# Tuning a minibinder against a bacterial YdhG-like domain

The surface this binder covers on its target, a bacterial YdhG-like domain-containing protein, is mostly loops, with a few helix and strand residues alongside. It offers a methionine and several aromatic rings for packing, an aspartate for charge pairing, and exposed backbone for hydrogen bonds.

Target: MAQIVPTELQTDINCQVLDHVKGLSAHSDIVEALGAAMNPLGDVQFFCPDPQQYLYAVASTKGIIIALAVGMNTIGFRLDDRMKERALVSGGAAYPECGKQWVSFTLFQNDWPKVDIEFWARKAYVAARELER

Starting binder, 87 residues: MPAEQLRRFEWIGRFFRRKRDYLEAHPEARFLGEDGRVVTAIEAFEAFERAYREFLASGASPEAVERARRIYEFLREVVENVRQRAR

Predicted structure:
Amino acid sequence: MAQIVPTELQTDINCQVLDHVKGLSAHSDIVEALGAAMNPLGDVQFFCPDPQQYLYAVASTKGIIIALAVGMNTIGFRLDDRMKERALVSGGAAYPECGKQWVSFTLFQNDWPKVDIEFWARKAYVAARELER
Amino acid sequence: MPAEQLRRFEWIGRFFRRKRDYLEAHPEARFLGEDGRVVTAIEAFEAFERAYREFLASGASPEAVERARRIYEFLREVVENVRQRAR
Repeated sequence: MAQIVPTELQTDINCQVLDHVKGLSAHSDIVEALGAAMNPLGDVQFFCPDPQQYLYAVASTKGIIIALAVGMNTIGFRLDDRMKERALVSGGAAYPECGKQWVSFTLFQNDWPKVDIEFWARKAYVAARELER
Repeated sequence: MPAEQLRRFEWIGRFFRRKRDYLEAHPEARFLGEDGRVVTAIEAFEAFERAYREFLASGASPEAVERARRIYEFLREVVENVRQRAR
């Protein structure tokens, strides 16, 4: 049974992301990879509505969703303007379904451009921690 | 490139393998496919099948073709069960 999104995350800054991912499955490998990348970042809450079935996952800090895992191969990050520009020239793509601060990366196990999930997770974490509400 | 395409097939194969029980129990389950469209397991298999036929025509080695064939047959089996469940 899928769990309800925590009330703390049901806010204006997060609503577009939550609308986008609602009800969608995710590849278990990308959920696990995102979780592993978020684990060392102290103040992160990791939410997966159905961990047994690997529905989507989101990571948040201070009530702001900063990363997600959804679908067959998508990991997304909420980045400040500078890091978004860097991501867009480093294999990322704009992720307008989630919002203007969001970029997506394709994650594969082949010679596809390698995504440094830990690096982008740290940048997303820092950006959110510096944000004034 | 055939090697890159085989890796994508293996990635998709793991998705279905890990979710087999879920997909067979929930034939309506939806997810983002490789191209960002929201799809069901049946629709994802149809896209896989087209890519698989192109792969067979691409000049891949016999070994790569056999690995891709095993993945294709597995996906076909899962989707057949999903179709039967959807009735």

The structures and outcomes described here are computed predictions of the interface, not measurements. Each step mutates the baseline, meaning the best design so far, and mutations always refer to the binder.

## Step 1: R14T and A44I

R14, on the binder's first helix, forms a salt bridge with target D29, while A44, on the second, grazes target M72. The variant scores below the baseline and is dropped. It has no reliable docked model, but losing the charge pair is a plausible cause.

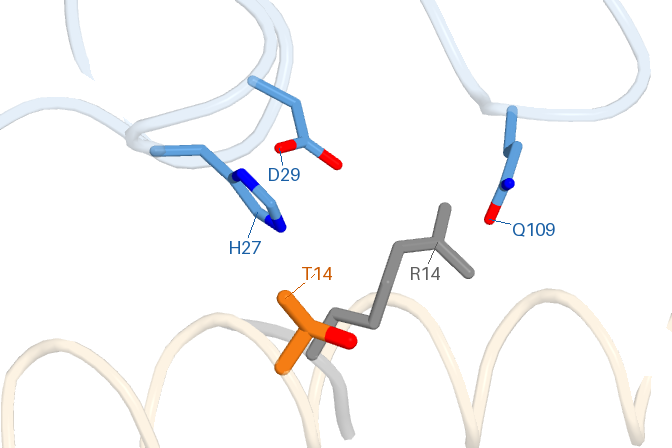
R14T near target H27, D29 and Q109, with the old side chain gray, the new one orange and target residues blue. In every panel, a dashed line is a polar contact in that particular model; the discussion ignores those that don't recur across predictions.

## Step 2: R30F

Binder loop residue R30 makes a main-chain hydrogen bond with target S25. Predicted affinity is about the same with phenylalanine, so R30 stays. F30 only brushes target L24, and a new contact between binder R18 and target Y54 may offset what is lost at S25.

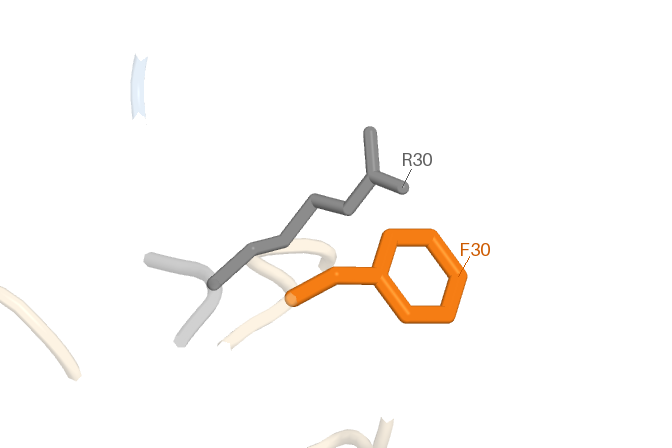
R30F, with no target residue near enough to draw.

## Step 3: E4S, F16L and K19V

On the first helix, E4 and F16 skim target N110 and M72 respectively, while K19 hydrogen-bonds to the target backbone at A26, Q53 and Y54. The combination is expected to reduce affinity and is discarded. No dependable pose emerges, though valine's inability to replace lysine's bonds makes it a suspect.

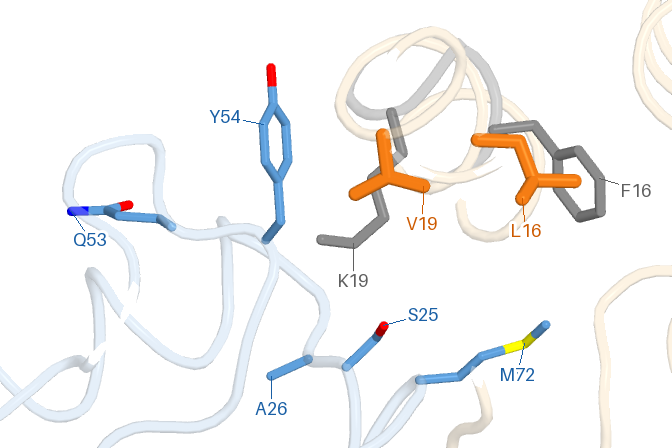
K19V and F16L with target S25, A26, Q53, Y54 and M72.

## Step 4: I12T, R18Q and G33D

Helix residue I12 rests on target M72, and R18 forms salt bridges with target D29 and E32. G33, on the first strand, lightly touches target M72 and N73. This variant scores above the baseline, and all three mutations carry forward.

T12 and D33 keep their predecessors' contacts, while Q18 hydrogen-bonds to target D29 and to both the side chain and backbone of S28. An amide that donates and accepts may suit this polar patch, but its contribution is not isolated.

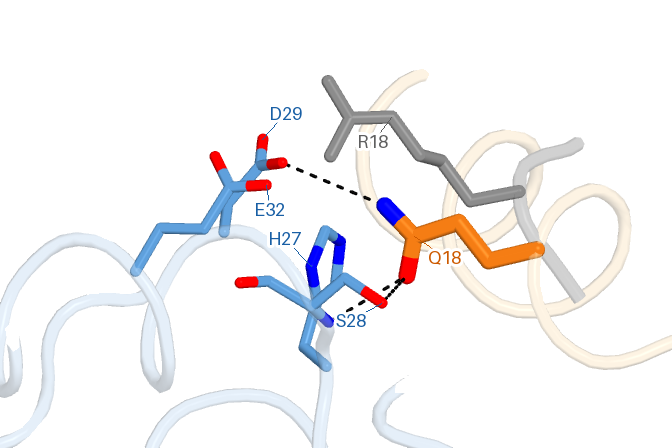
R18Q beside target H27, S28, D29 and E32.

## Step 5: R14E and Y22T

R14 pairs with target D29, and Y22, further along the helix, lies against target Y54 and L55. Affinity is expected to fall, so neither mutation is kept. E14 merely grazes target H27, and T22 target Q53. Repulsion from D29 and lost aromatic packing could both contribute.

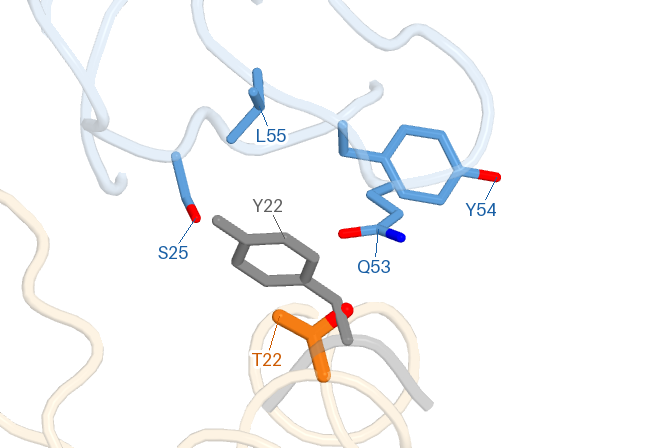
Y22T with target S25, Q53, Y54 and L55.

## Step 6: W11Q, K19Y and R30K

W11, on the first helix, nestles against target H27, D29, I30 and F108 and hydrogen-bonds to the M72 backbone. K19 bonds to target A26, S28 and Q53, while R30 now only skirts target G23 to S25. The variant scores far below the baseline and is dropped. Its placement is uncertain, but glutamine probably cannot replace the broad indole surface, nor tyrosine the lysine's bonding pattern.

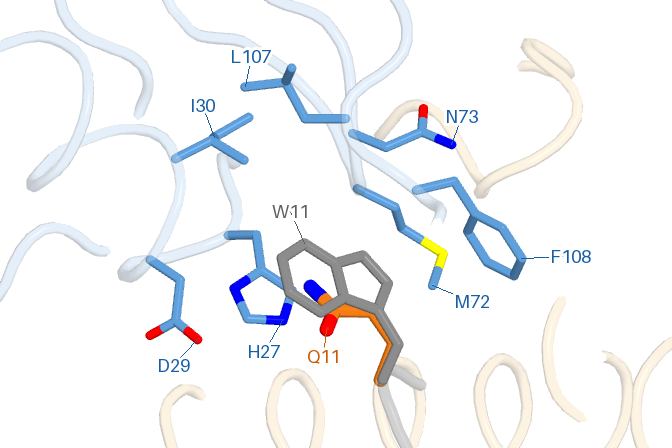
W11Q, overlaid on the earlier design's pose, with target residues including H27, I30, M72 and F108.

## Step 7: W11R and K19H

W11 spans target H27, M72 and F108, and K19 reaches the target backbone at A26 and Q53. These mutations are expected to reduce affinity sharply, and the baseline stands. H19 preserves those backbone bonds, whereas R11 engages only target F108. That points toward the missing tryptophan, without clearing histidine.

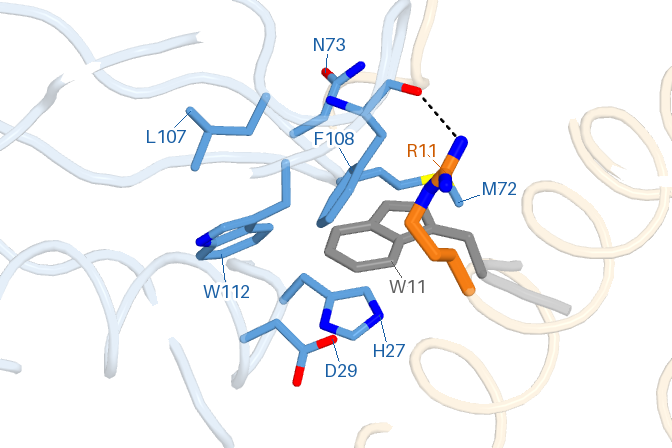
W11R among target residues including H27, M72, F108 and W112.

## Step 8: R8V, W11L and R14A

Along one helix face, R8 leans on target F108, W11 sits between target H27 and M72, and R14 pairs with target D29. The result falls far below the baseline and is set aside. No trustworthy pose is available, but these shorter nonpolar side chains presumably sacrifice both reach and polar bonds.

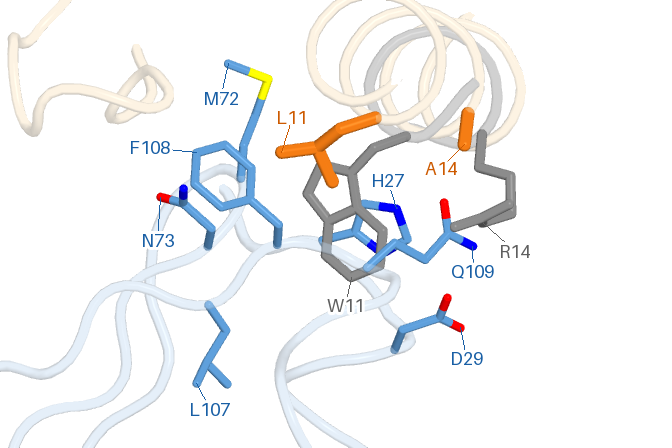
W11L and R14A with target residues including H27, D29, M72 and F108.

## Step 9: Q18L and L23F

Q18 hydrogen-bonds to target S28 and D29, while L23, late in the same helix, has no consistent target contact. Together the mutations are expected to enhance affinity, and both enter the baseline. L18 gives up the hydrogen bonds for glancing contacts, and F23 just reaches target S25, so the contacts do not explain the gain.

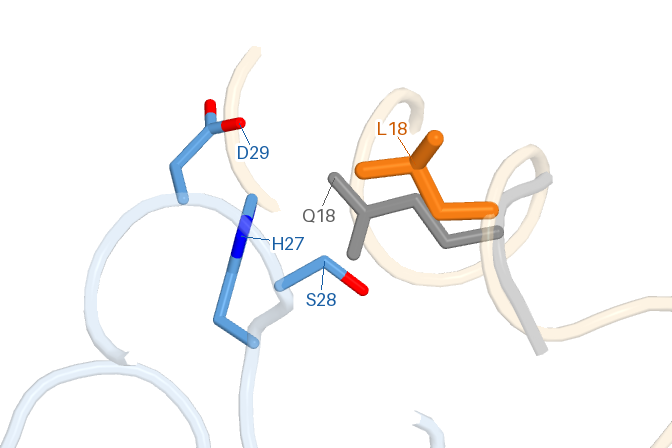
Q18L beside target H27, S28 and D29.

## Step 10: L18Q

L18 sits loosely near target H27, S28, D29 and Y54. Restoring glutamine scores above the baseline and carries forward. Q18 hydrogen-bonds to target H27, S28 and D29, which likely explains its advantage over leucine. This design differs from that of step 4 only by L23F, so phenylalanine accounts for the improvement between them.

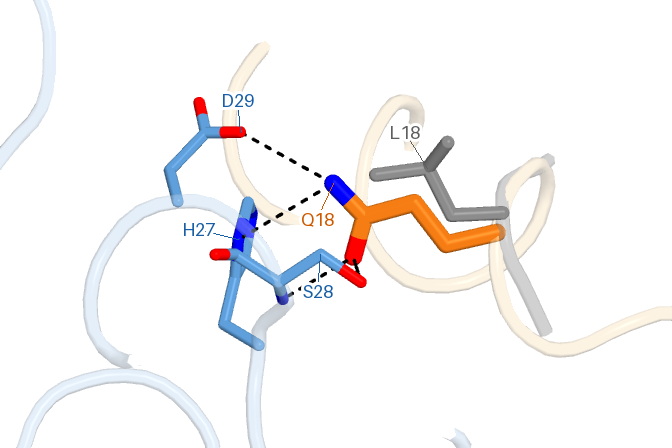
L18Q beside target H27, S28 and D29.

## Step 11: E10S, W11I and D33Q

Helix residue E10 has no lasting target contact, W11 now touches target H27, D29, I30, M72 and Q109, and D33 grazes target M72 and N73. A large drop in affinity is predicted, so none is kept. S10 stays clear of the target, and Q33 meets target M72. I11 reaches target M72 and F108 but loses tryptophan's hydrogen bonds and H27 packing, the likeliest cost.

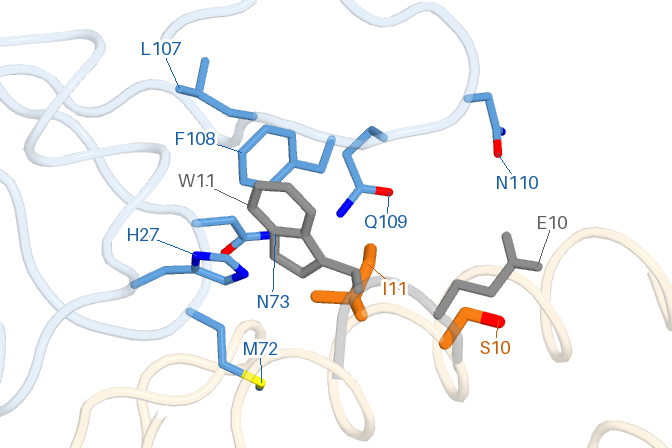
W11I and E10S with target residues including H27, M72, F108 and Q109.

## Step 12: E10S and D21L

On the first helix, E10 does not engage the target, and D21 brushes target Y54. The variant scores about level with the baseline, which is retained. The new residues behave like the old, suggesting that both positions are peripheral.

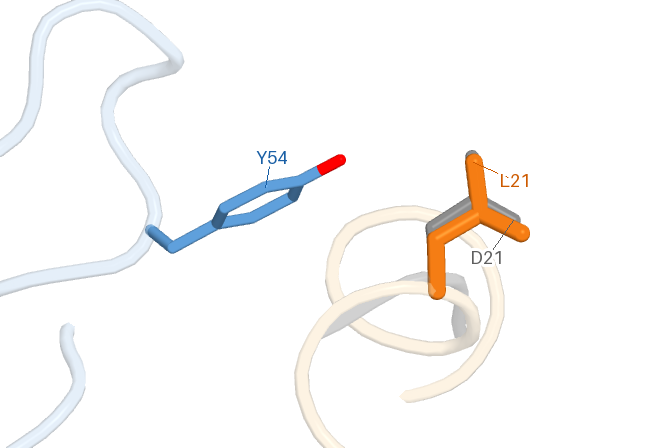
D21L next to target Y54.

## Step 13: A57R

A57, on the second helix, makes no regular contact with the target. Expected affinity is essentially unchanged, and alanine stays. Arginine finds no target partner either, which probably explains why its charge matters little.

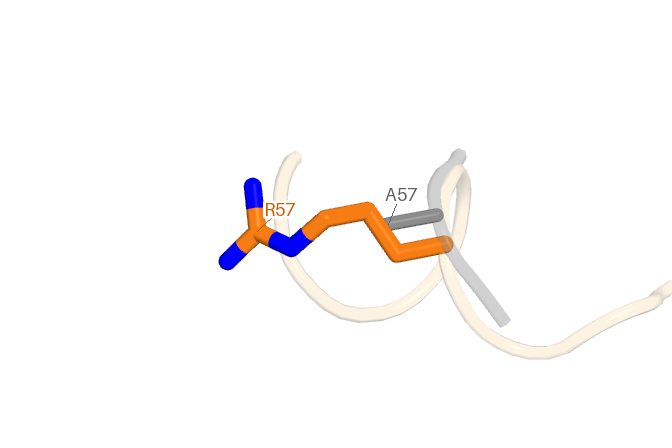
A57R, with no target residue close enough to show.

## Step 14: K19I

K19 hydrogen-bonds to target S28 and the backbone of A26 and Q53, and lies along target Y54. This mutation alone scores far below the baseline and is rejected. Isoleucine keeps the Y54 contact but none of the bonds, suggesting that lysine's value lies in its ammonium tip.

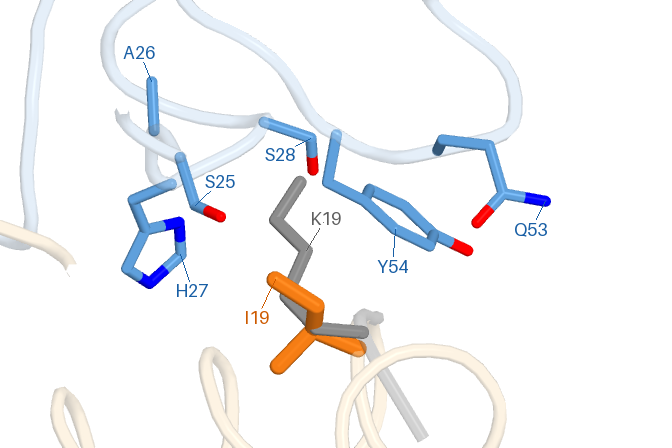
K19I with target S25 to S28, Q53 and Y54.

## Step 15: F23I

F23 makes only faint contact with target S25. Isoleucine is expected to reduce affinity greatly, so phenylalanine remains. I23 has no stable target contact, binder K19 loses its bond to target S28, and binder Y22 shifts from target Y54 to Q53. The ring may help position these neighbors, since its direct contact seems too slight to explain the effect.

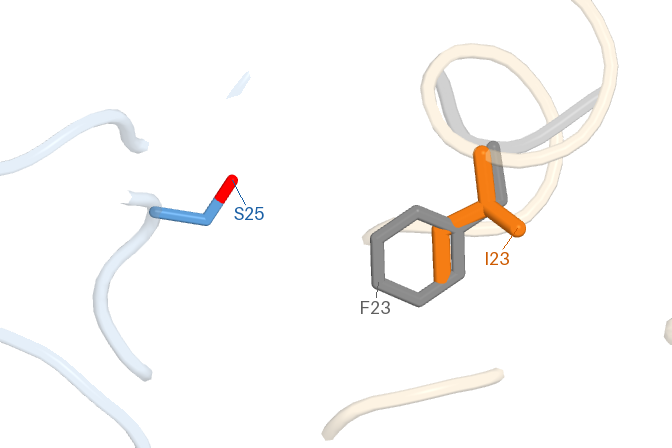
F23I near target S25.

## Step 16: R7H, F15V and L32W

On the first helix, R7 skims target N110 and F15 covers target A26, H27 and M72. Strand residue L32 fits against target L24 and V70 and pairs its backbone with that of M72. The variant lands far below the baseline and is dropped. Without a credible pose the cause is uncertain, but valine may leave a gap while tryptophan crowds the strand.

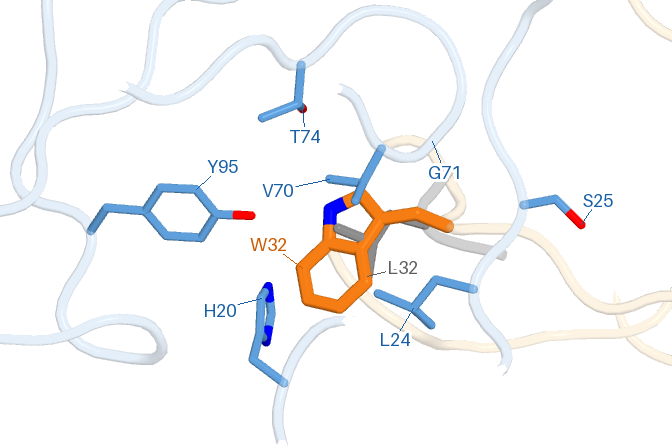
L32W among target residues including L24, V70, G71 and Y95.

## The final design

The best design comes from step 10. It carries I12T, R18Q, L23F and G33D, scores far above the start and has a confidently predicted interface.

Final binder: MPAEQLRRFEWTGRFFRQKRDYFEAHPEARFLDEDGRVVTAIEAFEAFERAYREFLASGASPEAVERARRIYEFLREVVENVRQRAR

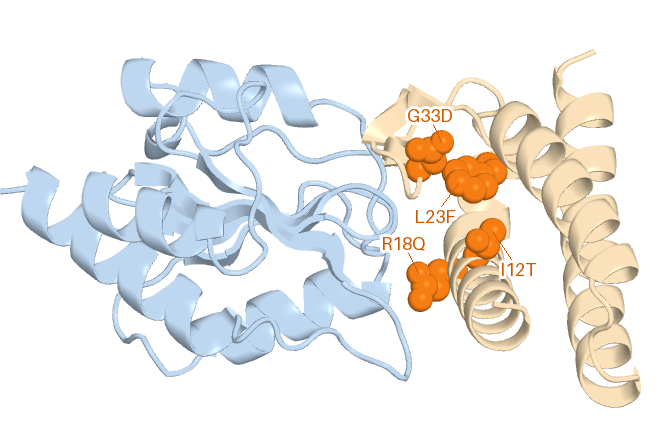
The final complex, with the target pale blue, the binder pale orange and side chains that differ from the start as orange spheres.

## What this target wants

The predictions favor a binder helix presenting tryptophan at 11 between target H27 and M72, arginine at 14 against target D29, and lysine at 19 donating hydrogen bonds to the target's loops. Glutamine is preferred over leucine at 18, and phenylalanine over leucine or isoleucine at 23. Binder F15, Y22 and L32 supply packing, with L32 also pairing to the target backbone.

Single-residue comparisons support the choices at 18, 19 and 23, while the others rest on contacts and combined mutations. Binder positions 10, 21, 30 and 57 show some tolerance. The predictions argue against replacing W11, removing the positive charge at 14, or putting a branched hydrophobic side chain at 19.